# Tuning a minibinder against a nuclear transport factor 2 family protein

The starting design is a helical, 83-residue minibinder that lays its first helix against a nuclear transport factor 2 family protein from Nocardiaceae. All structures and binding effects here are computed rather than measured, so they may be mistaken.

Target: MTAADSHPEDAHSLPSQLLTLVAVQEIQRVMARYSQFVSARRYGEWAGLFAADGQFTGPEGVRAEGTEGLEKYIRASHAGWVMKQITTNSLIDVDLGKGTATASSDWFVFRVDGGQNRVAAVGRYEDEYVLTAGRWRIQRRHAVTLKDGVVGGATVPDAG

Starting binder: MTDNEEDALMMMSIIIFYLRTSADPEYRAVGRRVRRIVERARREDRLTEAQAKRFLRVIEDGIDDDSPVYRLPVYRDLRRRYR

Predicted starting complex, target first:
């Protein structure tokens, strides 16, 4: 500790900038693990990416809540059909003082029907993150479907 | 909302996504209709037996009986609960 009275809360200090960068990177890893754990059938680890009371929601309301509910949801979601979700284009805003973050990202769902891979839906996640016990976890992930019924090809038909 | 009701709503959400991501616009339309039932149950913080039966009936009325939707484990479980 020297003549510079650097505090982690000072937004211009190097320690605060490093903590923000680490938080962004950890949240980006959570987003990547979200898709990879499902692909690997590591559903308990997928649920562990959420806070203990975390929620996955959609336009119809809460789809799953809490560690046990989330694991049951994701396991059931992949029984009897084949789909792959990919998340990209993340924008992450960290509030170090509160230990919270918000984020948005794009997602695609590929679906396998009759031996063909097709883009079945595209959308966006609107996320809230919390720093809990030294780890960033999903407090709430809201899925917004921007287009569904998408099939392969150069032109996507209108949903009508 | 009881644990059984939450479980049923979870299964309904999965079925809705299956229907809404179908290449068949008729499936997607059925998905939109049954989503409203779930939205109402969430707003009212309860799922009645009548609502669950209506969810299943709307699907069965709108989708041929040989559809793969009826072979989904979540569909079979939901149908067993609300025969």
């Amino acid at each position: 500790m020297t003549a510079a009275d650097s505090h982690p809360e000072d937004a211009h200090s190097l320690p605060s900038q490093l903590l923000t960068l680490v938080a962004v990177q950890e949240i980006q890893r959570v987003m990547a693990r979200y898709s990879q754990f499902v692909s690997a059938r590591r559903y308990g680890e997928w649920a562990g990416l959420f806070a203990a009371d975390g929620q996955f929601t959609g336009p119809e309301g809460v789809r799953a809540e809490g560690t046990e509910g989330l694991e049951k949801y994701i396991r059931a979601s992949h029984a009897g059909w084949v789909m792959k979700q990919i998340t990209t284009n993340s924008l992450i805003d960290v509030d170090l003082g509160k230990g919270t973050a918000t984020a948005s990202s794009d997602w695609f769902v590929f679906r396998v029907d009759g031996g063909q891979n097709r883009v079945a839906a595209v959308g966006r996640y609107e996320d809230e993150y919390v720093l809990t016990a030294g780890r960033w976890r999903i407090q709430r992930r809201h899925a917004v479907t921007l287009k569904d019924g998408v099939v392969g090809g150069a032109t996507v038909p209108d949903a009508g | 909302m009881t644990d059984n009701e939450e479980d049923a709503l979870m299964m309904m959400s999965i079925i809705i996504f299956y229907l809404r991501t179908s290449a068949d616009p008729e499936y997607r339309a059925v998905g939109r209709r049954v989503r409203r039932i779930v939205e109402r149950a969430r707003r009212e913080d309860r799922l009645t037996e009548a609502q669950a039966k209506r969810f299943l009936r709307v699907i069965e009325d709108g989708i041929d009986d040989d559809s793969p939707v009826y072979r989904l484990p979540v569909y079979r479980d939901l149908r067993r609960r609300y025969r």

Along that helix, binder D7 forms a salt bridge with target K72, while M10 and I14 rest against target Y73. Binder F17 and Y18 meet target W81, and T21 hydrogen-bonds to target R111 and R118. The second helix runs past target E60, and binder L72 and P73 cover the target's A79–W81 loop. Each mutant is compared with the baseline, the best design so far.

1. Does P73E damage predicted binding? It does, severely. Binder P73, in the fourth helix, rests on target A79, but the mutant cannot be placed reliably. A flexible, charged glutamate probably suits this small nonpolar contact less than a rigid proline ring.

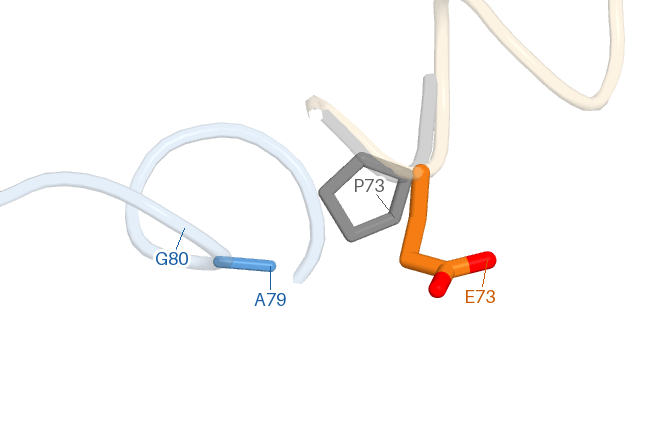
P73E beside target A79 and G80, with the old side chain gray, the new one orange and target residues blue. Throughout, dashed lines are the polar contacts of just the one model drawn; the discussion ignores those that don't recur across predictions.

2. Does S13G/Y27D give the target a stronger partner? Yes, the prediction is stronger binding. Binder S13, in the first helix, only grazes target E60, and glycine makes no lasting contact. Position 27, in the second helix, has none before or after. Glycine may let the first helix sit closer, but neither change is tested alone. Both enter the baseline.

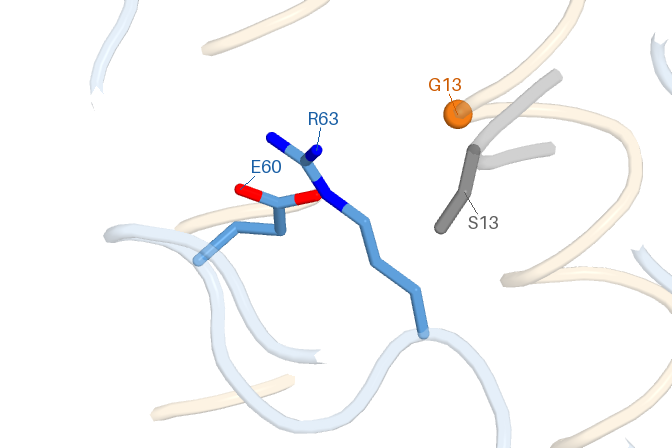
S13G near target E60 and R63.

3. Would P73W hurt the binder's grip? Yes, modelled binding weakens sharply. Proline's contact with target A79 gives way to an uncertain placement. Since both glutamate and tryptophan fare badly, proline's compact shape or backbone constraint may be what matters.

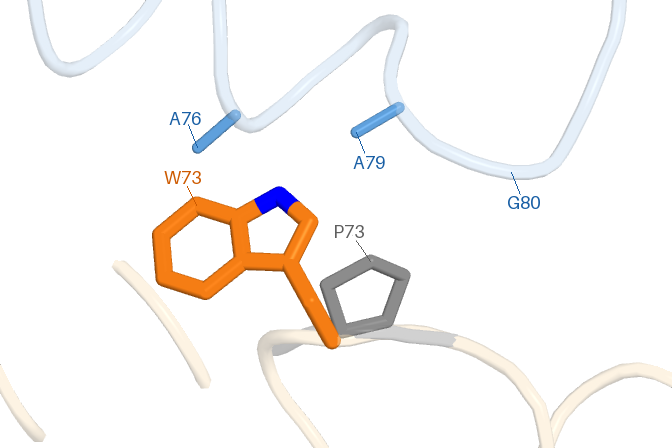
P73W beside target A76, A79 and G80.

4. What is the expected outcome of D7Y/R28K? Probably much weaker binding, and no dependable binding mode emerges. Tyrosine cannot replace binder D7's salt bridge to target K72, while lysine keeps the charge of second-helix R28, which touches target G149. The lost charge pair is the likelier cause, though it is not isolated.

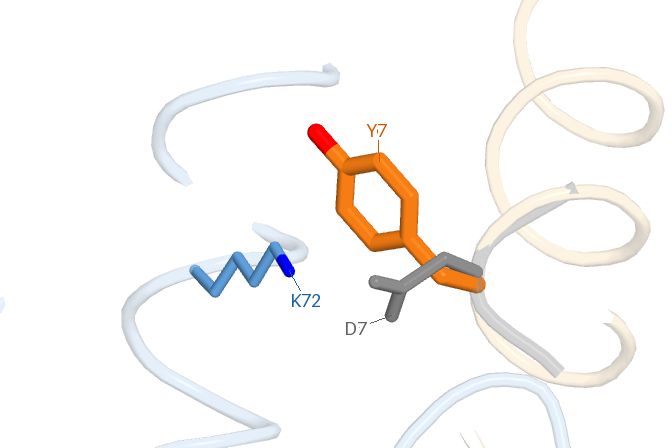
D7Y beside target K72.

5. Does I14P/A23P damage binding? It does; predicted binding suffers greatly. Binder I14 nestles against target Y73, A76 and S77, whereas proline keeps only S77. Loop position 23 still touches target R118, but binder V38, R42 and L72 lose contacts. Proline lacks the backbone hydrogen a helix needs, so distortion at position 14 is a plausible explanation.

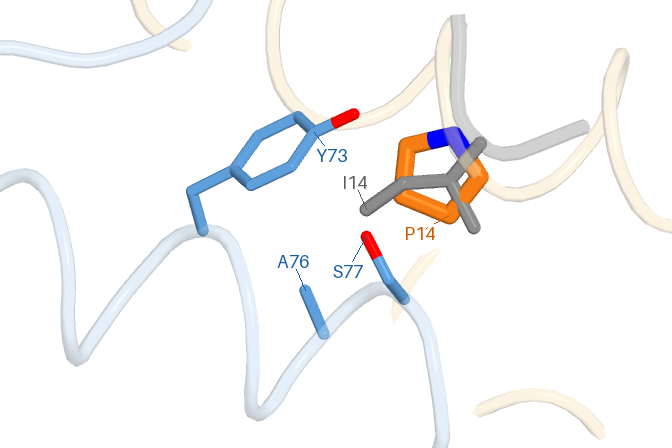
I14P beside target Y73, A76 and S77.

6. Does T21Q/R42E make a stronger partner? No, a far weaker one is predicted. In the baseline, binder T21 hydrogen-bonds to target R111 and R118, and second-helix R42 leans on target E60 and bonds to the V62 backbone. The mutant sits differently, with Q21 against target V22 and E42 brushing target T132 and A133. Lost hydrogen bonds or repulsion from E60 could drive the move.

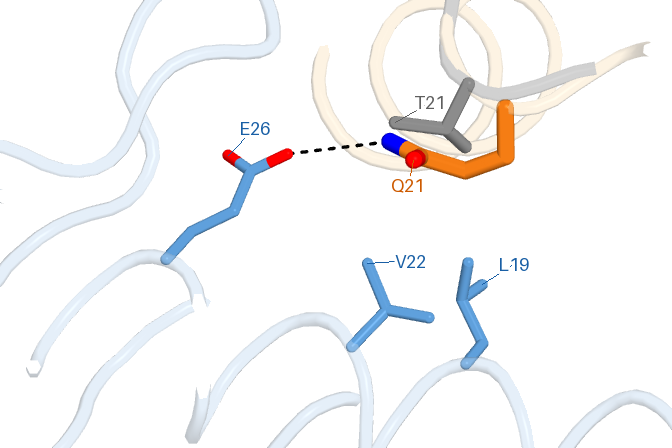
T21Q with target L19, V22 and E26.

7. Would R35Y/L72W hurt the grip? Yes, it is expected to weaken drastically, and the binder's position becomes uncertain. Second-helix R35 has no stable contact, but binder L72, in a loop, fits against target G80 and W81. Tryptophan may be too bulky there, although R35Y could also contribute.

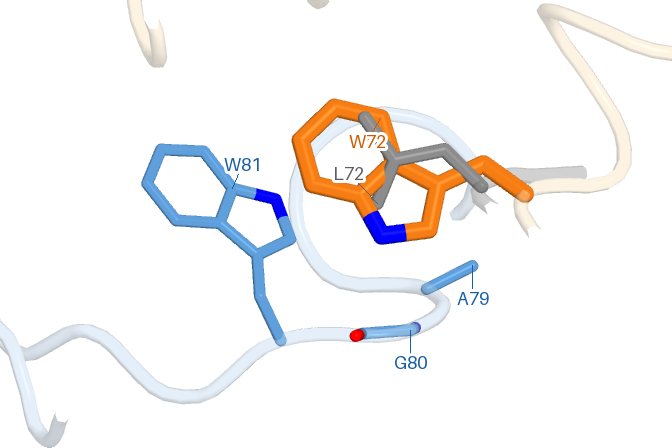
L72W beside target A79, G80 and W81.

8. What should we expect from R35N/R42Y? Probably greatly diminished binding, with no reliable placement. Binder R35 has no firm contact to lose, whereas R42 touches target E60 and bonds to the V62 backbone. Removing two positive charges near this acidic loop may be costly.

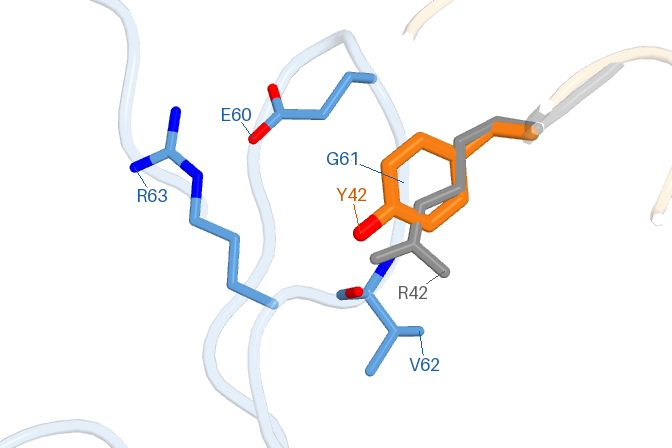
R42Y beside target E60, G61, V62 and R63.

9. Does M10L damage binding? It does, and the predicted loss is large. Binder M10 lies against target K72 and Y73, while the leucine mutant finds no convincing fit. Both residues are hydrophobic, which suggests that methionine's slender, flexible chain fits where a branched one cannot.

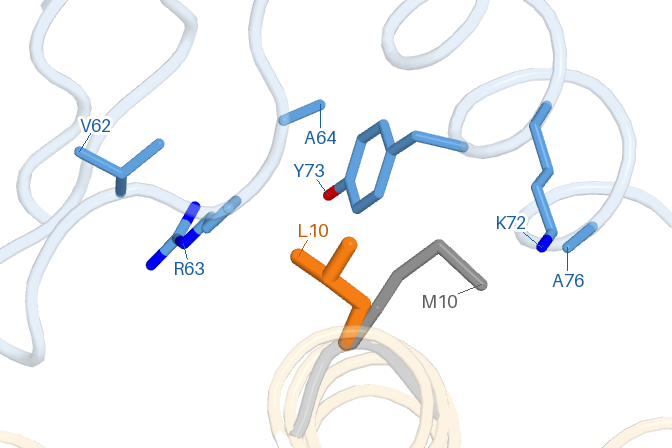
M10L near target V62, K72, Y73 and A76.

10. Does R36E offer a stronger partner than the baseline? Yes, computed binding improves. Neither residue at this second-helix position holds a target contact. Elsewhere, binder V38 eases off target E60, and R42 loses its bond to the target V62 backbone. The contacts do not explain the gain. R36E is carried forward.

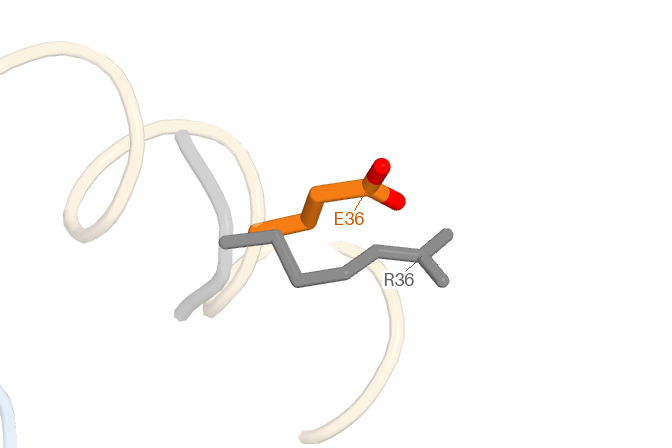
R36E, with no target residue close enough to draw.

11. Would V38R loosen the grip? Yes, substantially, according to the prediction. Binder V38, in the second helix, now only skims target E60 and G61. Arginine might seem a natural partner for E60, yet the mutant has no trustworthy placement, perhaps because the long side chain crowds the loop.

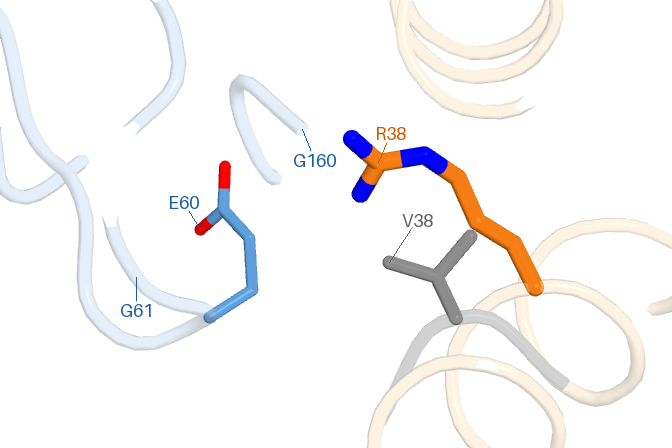
V38R near target E60, G61 and G160.

12. What is the expected outcome of M10D? Probably far poorer binding. Methionine's packing against target K72 and Y73 is replaced by an unresolved fit. Aspartate could in principle pair with K72, but this result and M10L suggest that the site needs both nonpolar surface and a particular shape.

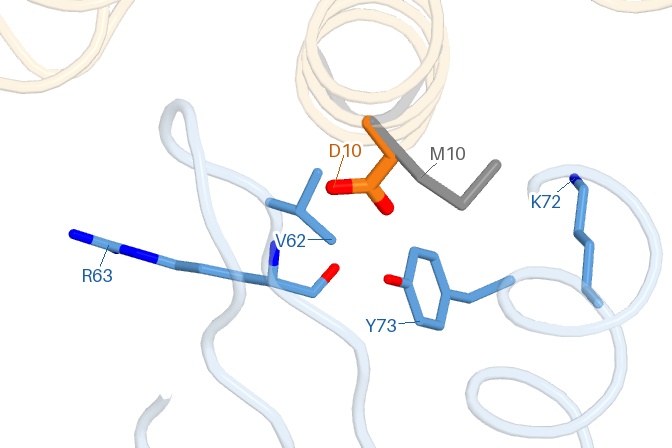
M10D near target V62, R63, K72 and Y73.

13. Does R20Y damage binding? It does; modelled binding falls steeply. Binder R20, in the first helix, lightly touches target E60, and tyrosine makes no lasting contact. Binder R42 regains its bond to the target V62 backbone, without rescuing the mutant. Arginine's charge may matter more than its slight contact implies.

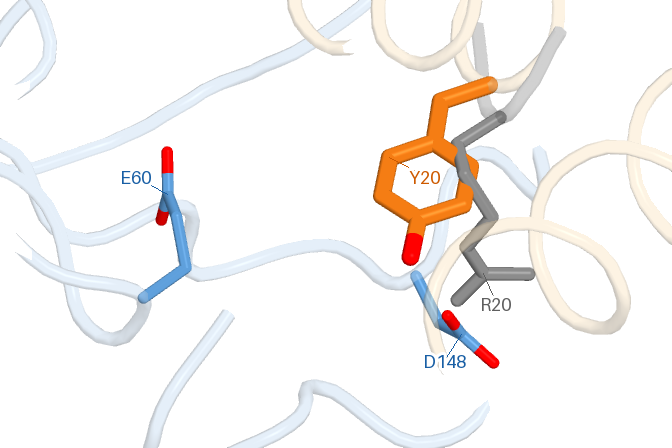
R20Y near target E60 and D148.

14. Does A23L/E39R give the target a stronger partner? Yes, a stronger one is predicted. Binder position 23 rests on target R118 before and after, and second-helix position 39 has no stable contact either way. Binder Y18 loses a hydrogen bond to target R111. Leucine may cover more of R118, or the charge reversal may suit target E60, but the effects cannot be separated. Both changes join the baseline.

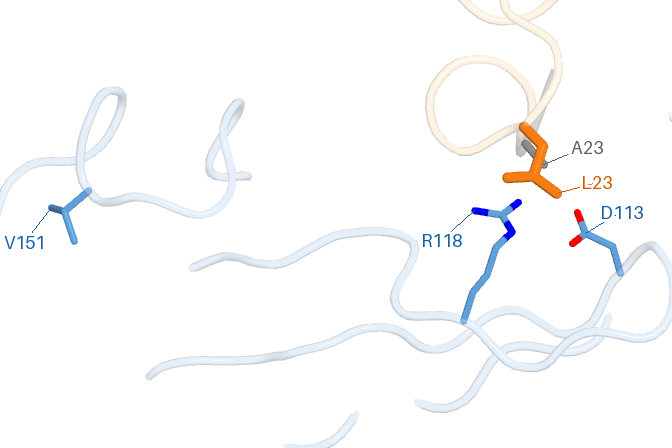
A23L near target D113, R118 and V151.

15. Would R42F hurt the grip? Yes, predicted binding is much weaker, with no settled arrangement. Binder R42 now bonds to the target G61 backbone and lies against target R63 despite their like charges. Phenylalanine removes that repulsion, but its side chain cannot donate the hydrogen bond, which may matter more.

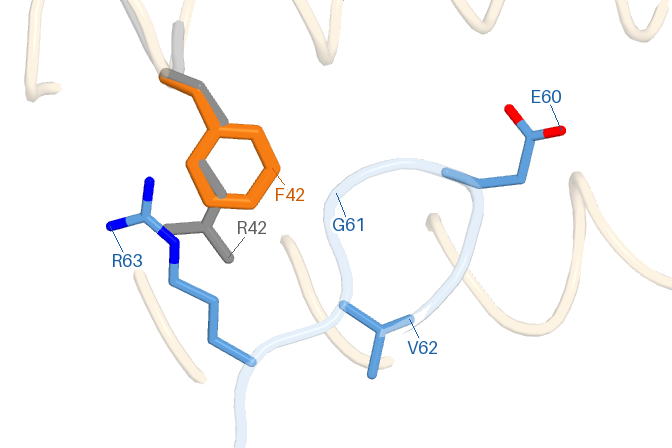
R42F beside target E60, G61, V62 and R63.

16. What should we expect from G13A/F17Y? Probably a large loss of binding, and the mutant cannot be positioned reliably. Binder G13 brushes target E60 and V62, while F17 sits among target P59, W81 and A121. The added methyl may crowd the target loop, or the added hydroxyl may be unwelcome in a nonpolar pocket.

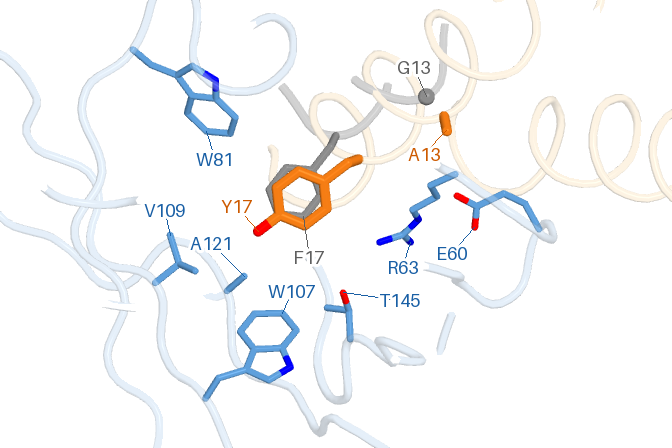
F17Y and G13A near target E60, R63, W81 and A121.

The best design is mutant 14, which carries S13G/A23L/Y27D/R36E/E39R. It is predicted to bind far better than the start, with a confidently modelled interface.

Final binder: MTDNEEDALMMMGIIIFYLRTSLDPEDRAVGRRVREIVRRARREDRLTEAQAKRFLRVIEDGIDDDSPVYRLPVYRDLRRRYR

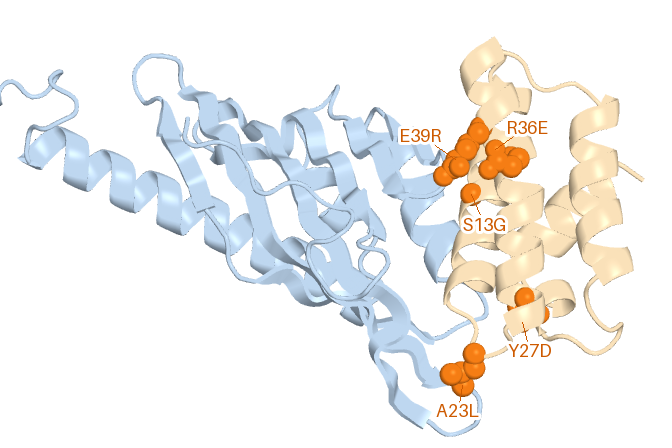
The final complex, with the target pale blue, the binder pale orange and side chains that differ from the start as orange spheres.

For this target, the predictions favor an unbroken first helix with a hydrophobic face: unbranched M10 and aliphatic I14 against target Y73, and aromatic F17 and Y18 against target W81. Polar anchors flank that face, with binder D7 pairing with target K72 and T21 bonding to target R111 and R118. Binder L23 adds nonpolar contact with R118, while L72 and compact P73 cover the target's A79–W81 loop.

Around the target's E60 loop, the predictions favor small side chains at binder positions 13 and 38, and arginines at 20, 35 and 42, with R35 ending in a salt bridge to E60. They argue against proline within the first helix, replacements for M10 or P73, and aromatic substitutes for those arginines. Preferences drawn from paired changes remain tentative.